Client: The target is a barstar domain-containing protein from Sphingomonadales: MKIIELDASRWSTALDFHDALLAGLGAPDWHGVSVDAFIDSIIYGNINSIEPPYKIAVTGLDKASNAAFDTLAVTFAYLAKAGADAYFQGNHAWLEVRHIREPDLCIF

My starting antibody Fv is: VH: EVQLQQSGAELVRPGASVKLSCTASGFTITSYYMHWVKQRPEQGLEWIGRILPRYDRTRYAPKFQDKATITADTSSNTAYLQLSSLTSEDTAVYYCTRSPPGFDATFAYWGQGTTLTVSS VL: DIQMTQTTSSLSASLGDRVTISCRASQDVFDLLNWYQQKPDGTVKLLIYYTDRLQSGVPSRFSGSGSGTDYSLTISNLEQEDIATYFCQQAFVNPLTFGGGTKLEIK

Here is the predicted structure of the unmutated complex.
Amino acid sequence: MKIIELDASRWSTALDFHDALLAGLGAPDWHGVSVDAFIDSIIYGNINSIEPPYKIAVTGLDKASNAAFDTLAVTFAYLAKAGADAYFQGNHAWLEVRHIREPDLCIF
Amino acid sequence: EVQLQQSGAELVRPGASVKLSCTASGFTITSYYMHWVKQRPEQGLEWIGRILPRYDRTRYAPKFQDKATITADTSSNTAYLQLSSLTSEDTAVYYCTRSPPGFDATFAYWGQGTTLTVSS
Amino acid sequence: DIQMTQTTSSLSASLGDRVTISCRASQDVFDLLNWYQQKPDGTVKLLIYYTDRLQSGVPSRFSGSGSGTDYSLTISNLEQEDIATYFCQQAFVNPLTFGGGTKLEIK
């Protein structure tokens, strides 16, 4: 399983979280930053160069700004409702995506 | 150019159902979210829901979950909104619009709107 | 659900004026805030997306600002064609929600 490691210790804005997540997933330049944009690419697939299965491992959340932390927490909660596995412990967070894209879902 | 052409005005009685249409030109609806938006007189816009026609994948706002059914026919490049058990609360203008998956929901193209009147 | 509130339902101004239309979200929408213009004939046009980004073809007298829960649309140098109703919309989460609208009239 691929592990995407994100260091939140220098995140001062919500955009810092979005940029780190997008870079870690190999997202295209046009990718949105809304919860639904991430549900499209993370849960439904066929958008980012990194495809399931993978785990996103976030560290340093105790040093992130409230804006970055809150945005991550809301985004991961909605991704969990949409089919990912989210886990928080201390200053760490994980999102595990096990959904394997069906071959005929490649429209884009 | 991108255009969304909606069906004509409807006058219906309470308790009936109606099916509104939105035909796209200048793009194929298959890989776009097709959305429906309600506007009552003197009120704001309300998002009803959307469909991604390729996978028949729908999402609805909670208040429309039991009122609206969104479908699509890719062969005619048309999205549909069916409204059931009509009441005076359903009297409104209904718009269709689109957004691509993976983008933030920003509506650059709108249909002309369809007026639905539910008369007692 | 995120409730979007435009407390001013109608606004009168003179040609050449600068007007500001406010929009408040019930929770943070992380700058995912769009503005639309609806003409009296019902035609809807996107003006501003992501708080302050001007849609292609929209005059530069339109601008957006804000963060968190508080957002604004500003129209400088008001013109006759700006007679319309203006709506905000949050794009952060479903269900997508709109403000109640602000009707702009020119006296």

Where does it sit?

Consultant: On the loop from Trp30 to Ser34 and the helix bearing Val35, Asp36 and Asp40. H: and L: mark the antibody's heavy and light chains, each numbered sequentially; unprefixed residues are the target's. All structures and outcomes here are computed predictions, not measurements.

Client: What about H:R57P? The arginine, in CDR-H2, rests against Tyr44.

Consultant: It is predicted to bind more weakly than the starting design, our template. Proline makes no lasting target contact, probably for lack of reach.

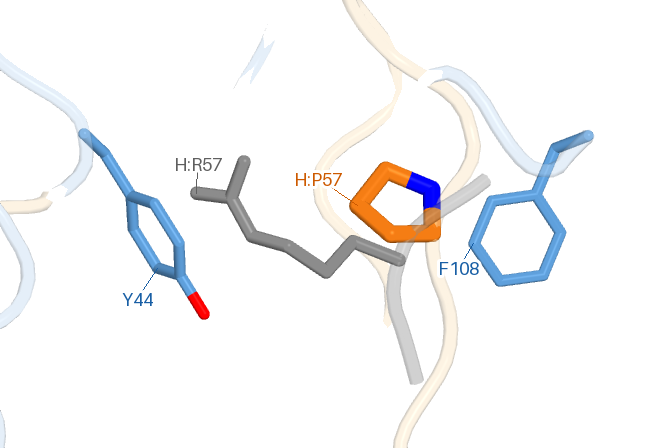
H:R57P near Tyr44 and Phe108, with the old side chain gray, the new orange and target residues blue. These views use one predicted model apiece and draw its polar contacts as dashes; the text follows the consensus of the predictions, so the two can differ.

Client: L:N94D replaces a CDR-L3 asparagine that hydrogen-bonds to Asp36.

Consultant: That is predicted to be harmless, but the template stays. Aspartate makes a backbone hydrogen bond with Asp36, perhaps offsetting the nearness of like charges.

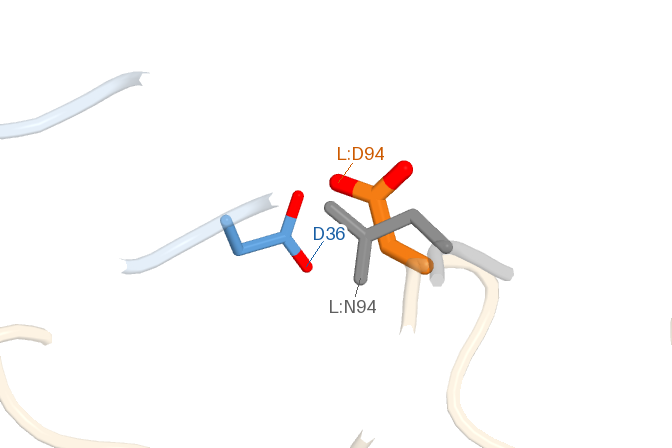
L:N94D beside Asp36.

Client: And H:R57Y with H:F103W? The old residues touch Tyr44 and Trp30, respectively.

Consultant: This variant is inferior by the score. Tryptophan keeps Trp30, but tyrosine moves to Pro103, and H:Arg50 loses its salt bridge to Asp36. Either swap could be responsible.

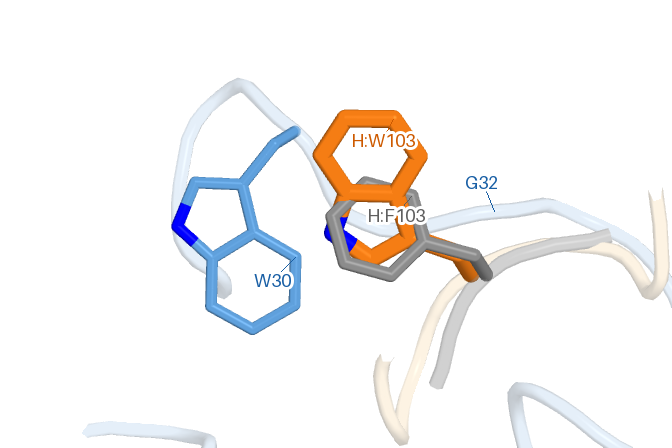
H:F103W with Trp30 and Gly32.

Client: Take L:L32N with L:N94Y. The CDR-L1 leucine lies against Val33 and Ser34; the asparagine bonds to Asp36.

Consultant: Together they are expected to hurt badly. Tyrosine contacts Asp36, but position 32 loses Val33, and the H:Arg50 bridge to Asp36 breaks. Polar asparagine may suit Val33 poorly, though neither swap is isolated.

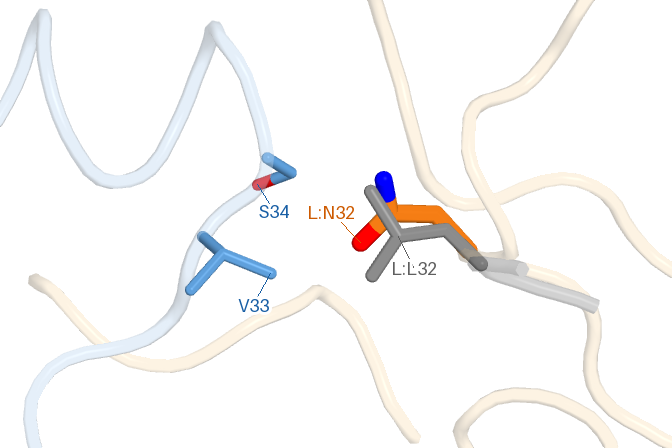
L:L32N by Val33 and Ser34.

Client: What of H:F103I, replacing the CDR-H3 ring against Trp30?

Consultant: It is predicted to be harmful. Isoleucine still meets Trp30, so the contacts leave this unexplained.

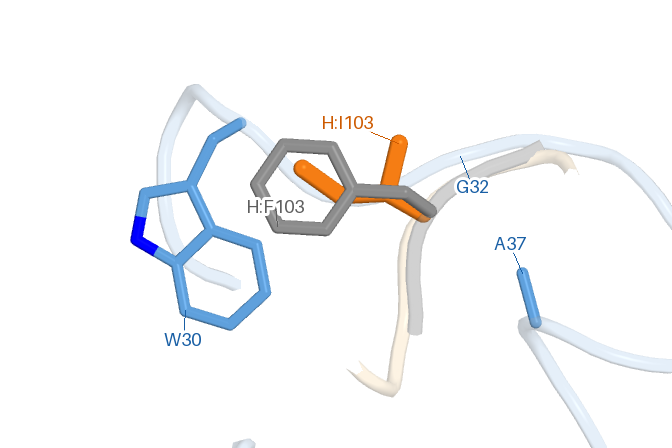
H:F103I with Trp30, Gly32 and Ala37.

Client: H:R54P with L:L32K? The arginine has no consistent contact; the leucine touches Val33 and Ser34.

Consultant: That pair is far inferior by the score, and the antibody cannot be placed reliably. Proline might distort CDR-H2, or lysine's charge might suit Val33 poorly.

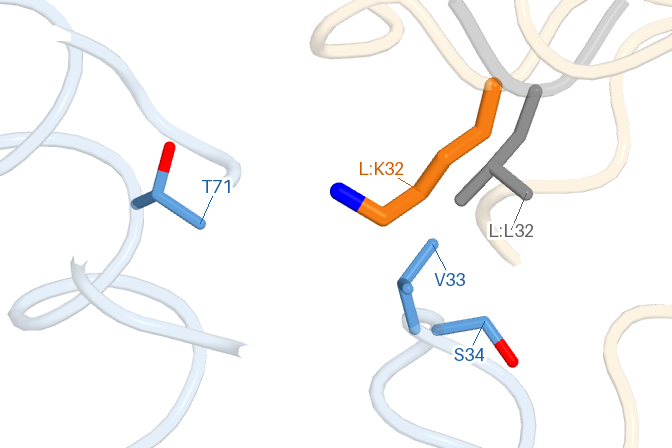
L:L32K near Val33, Ser34 and Thr71.

Client: L:A91G removes a CDR-L3 methyl that grazes Ser34.

Consultant: The variant is predicted to bind more tightly and becomes the template. Glycine still only grazes Ser34, but the antibody shifts. H:Ser31 and H:Tyr33 meet Trp30, and H:Arg50 bridges to Asp40, while H:Tyr33 leaves Asp40 and H:Gly102 loses its bond to Gly32. Extra room or backbone freedom may permit this seating.

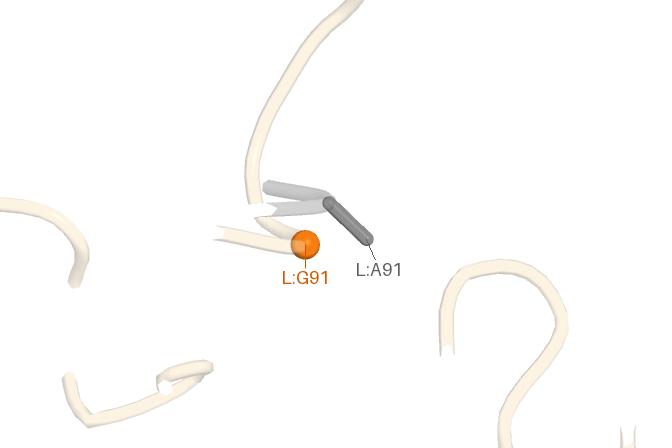
L:A91G, with no target residue close enough to draw.

Client: How about H:A105H in CDR-H3? That alanine also just brushes Ser34.

Consultant: It is expected to hurt considerably. Histidine hydrogen-bonds to Asp36, but H:Asp104 leaves Ala37 and H:Arg57 loses its bond to Tyr44. The ring probably crowds this spot.

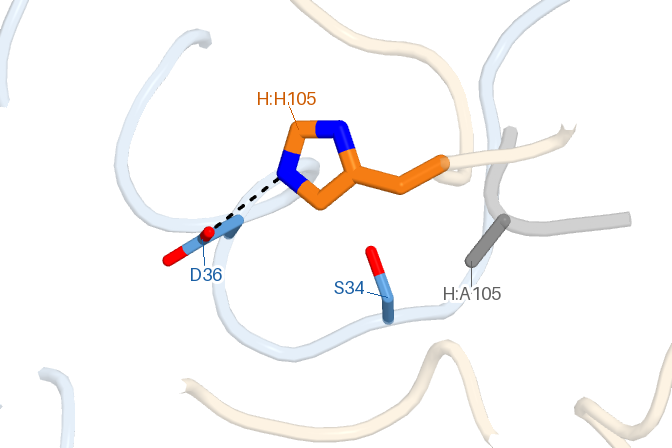
H:A105H with Ser34 and Asp36.

Client: And H:R57H? The arginine now lies on Tyr44 and bonds to the backbones of Asp40, Tyr44 and Gly45.

Consultant: This is predicted to bind much more weakly. Histidine touches Tyr44 and Pro103 without those bonds, and the antibody shifts, losing the recent Trp30 contacts and the H:Arg50 bridge to Asp40. Arginine's length and multiple hydrogen-bond donors seem important.

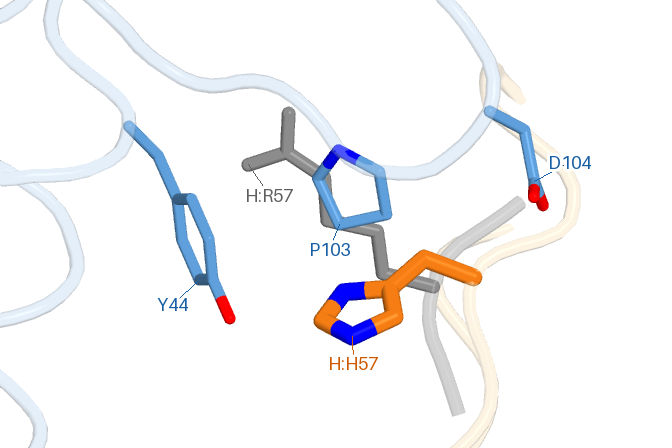
H:R57H near Tyr44, Pro103 and Asp104, with the old binder overlaid on the new pose.

Client: H:G102I changes a CDR-H3 glycine whose backbone bonds to Trp30's.

Consultant: It is far inferior by the score. Isoleucine touches many residues, including Trp30, Asp40 and Ile47, but the antibody moves, and H:Ser31, H:Tyr33 and H:Arg50 again lose those partners. Branching next to the backbone may disturb the loop.

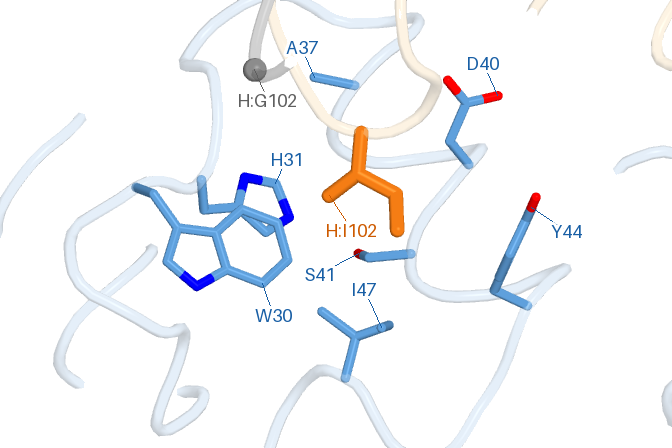
H:G102I among Trp30, Asp40, Tyr44 and Ile47, with the old binder overlaid on the new pose.

Client: What about L:R53V, in CDR-L2? The arginine skims Leu15.

Consultant: It is predicted to be harmless, and the template stands. Valine has no persistent contact, suggesting this edge position matters little.

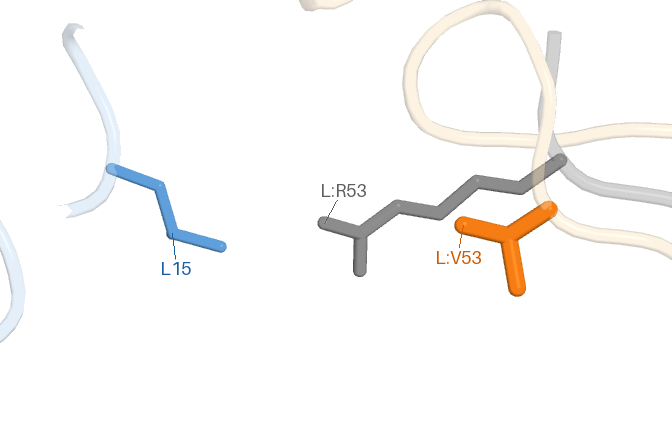
L:R53V near Leu15.

Client: H:R59Q with L:L32F? The CDR-H2 arginine forms salt bridges with Asp36 and Asp40 and touches Tyr44; the leucine touches Val33.

Consultant: The pair is predicted to be very harmful. Glutamine bonds to Tyr44 and phenylalanine covers Val33 and Ser34, but the antibody shifts and H:Arg50 also loses Asp40. Removing positive charge beside two aspartates is a plausible cause, though phenylalanine may contribute.

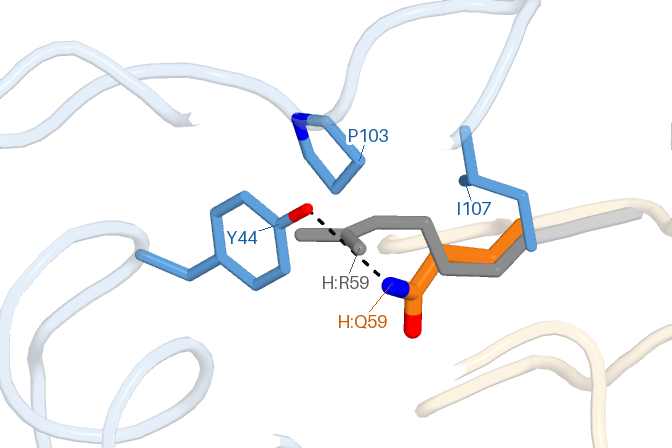
H:R59Q near Tyr44, Pro103 and Ile107, with the old binder overlaid on the new pose.

Client: Consider H:A105S with L:N94Y. The alanine grazes Ser34, and the asparagine rests on Asp36.

Consultant: This variant is superior by the score, so both swaps join the template. Serine stays barely in touch with Ser34. Tyrosine makes a backbone hydrogen bond with Asp36 and reaches Ile107, though H:Arg57 loses its bond to Tyr44. The added hydrophobic contact may help, but the credit cannot be divided.

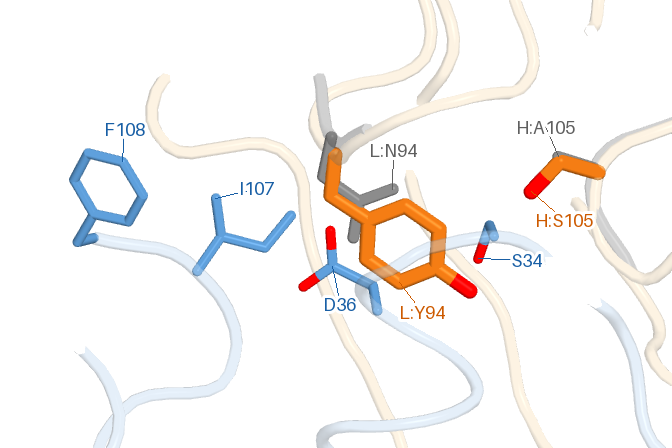
L:N94Y and H:A105S with Ser34, Asp36, Ile107 and Phe108.

Client: H:G102Y, at the glycine bonded to Trp30?

Consultant: It is about level by the score, so glycine stays. Tyrosine keeps that bond, adds others to Asp19 and Val33's backbone, and lies against Leu15 and Leu22. H:Asp104 loses Ala37, perhaps cancelling the gains.

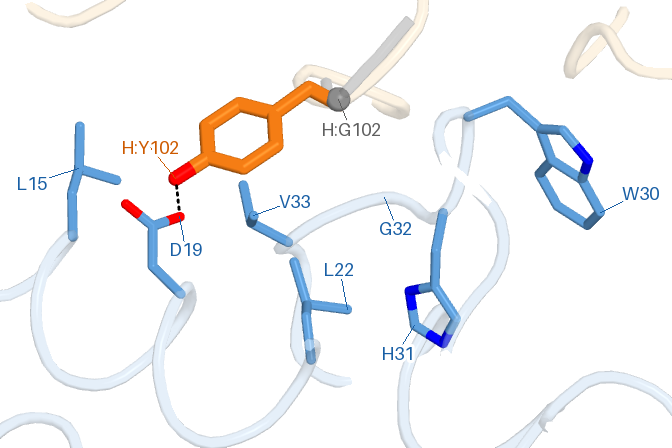
H:G102Y among Leu15, Asp19, Leu22, Trp30 and Val33.

Client: And H:G102F, replacing the same glycine?

Consultant: That too is predicted to be harmless and is not adopted. It makes similar contacts without Asp19, and H:Asp104 again loses Ala37. Unlike isoleucine, both rings preserve the Trp30 backbone bond, which may be why they are tolerated.

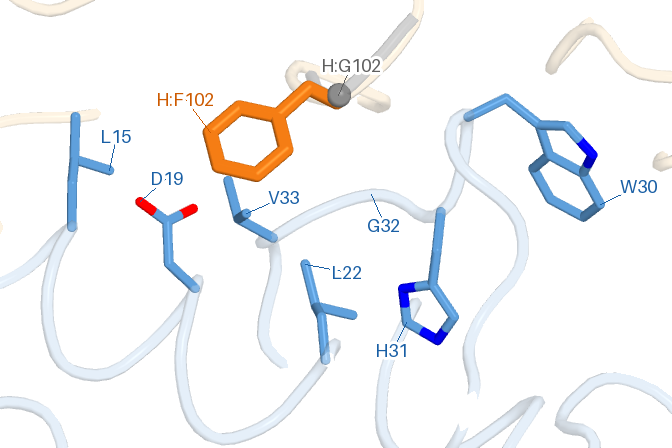
H:G102F among Leu15, Leu22, Trp30 and Val33.

Client: L:V93W enlarges a CDR-L3 valine that sits against Val35 and Tyr78.

Consultant: It is predicted to bind far more weakly. Tryptophan adds Val74, and new salt bridges form elsewhere, but L:Phe92 loses Tyr78, L:Tyr94 its Asp36 bond and H:Pro101 its Trp30 contact. The bulk probably displaces its neighbours.

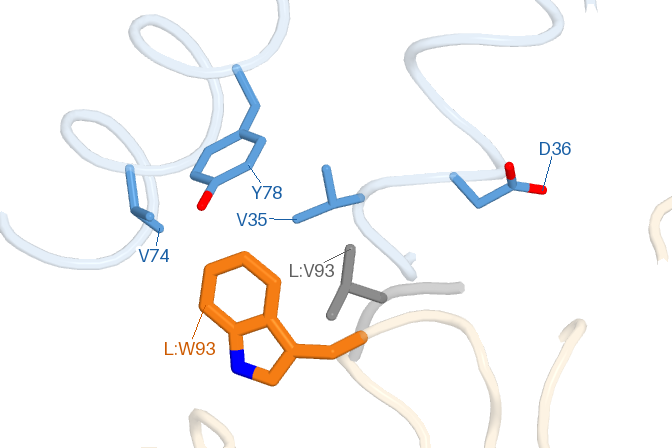
L:V93W with Val35, Asp36, Val74 and Tyr78.

Client: Which design is best overall?

Consultant: The one carrying L:A91G, H:A105S and L:N94Y. It is far superior to the start by the score, with a confidently modelled interface: VH: EVQLQQSGAELVRPGASVKLSCTASGFTITSYYMHWVKQRPEQGLEWIGRILPRYDRTRYAPKFQDKATITADTSSNTAYLQLSSLTSEDTAVYYCTRSPPGFDSTFAYWGQGTTLTVSS VL: DIQMTQTTSSLSASLGDRVTISCRASQDVFDLLNWYQQKPDGTVKLLIYYTDRLQSGVPSRFSGSGSGTDYSLTISNLEQEDIATYFCQQGFVYPLTFGGGTKLEIK

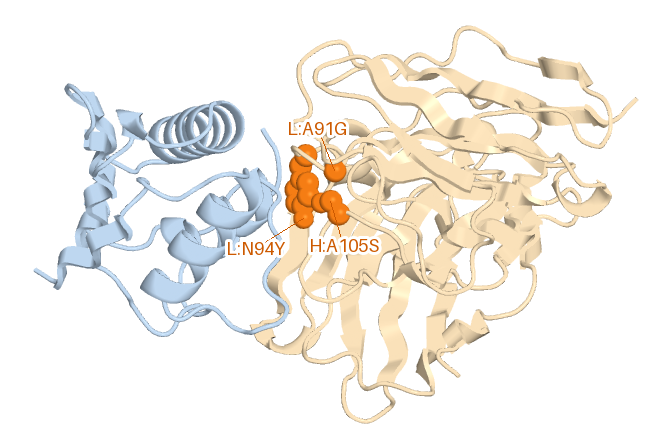
The final complex, target pale blue and binder pale orange, with changed side chains as orange spheres.

Client: What does this target want from a binder?

Consultant: The predictions favor arginines at H:50 and H:59 facing Asp36 and Asp40, and at H:57 for backbone bonds. Trp30 is covered by H:Tyr33, H:Leu52, H:Tyr55 and H:Pro101, while H:Gly102 and H:Asp104 hydrogen-bond along its loop, with phenylalanine preferred at H:103. Hydrophobic L:Phe30, L:Phe92 and L:Val93 cover the patch of Val35, Val74 and Tyr78, and L:Tyr94 reaches Ile107. Small residues suit L:91 and H:105.

The predictions discourage replacing H:Arg57, adding bulk at H:105 or L:93, and putting isoleucine at H:102. Changing L:Leu32 or H:Arg59 looks risky, though the evidence comes only from paired swaps. Extra contacts do not appear to repay disturbing this arrangement.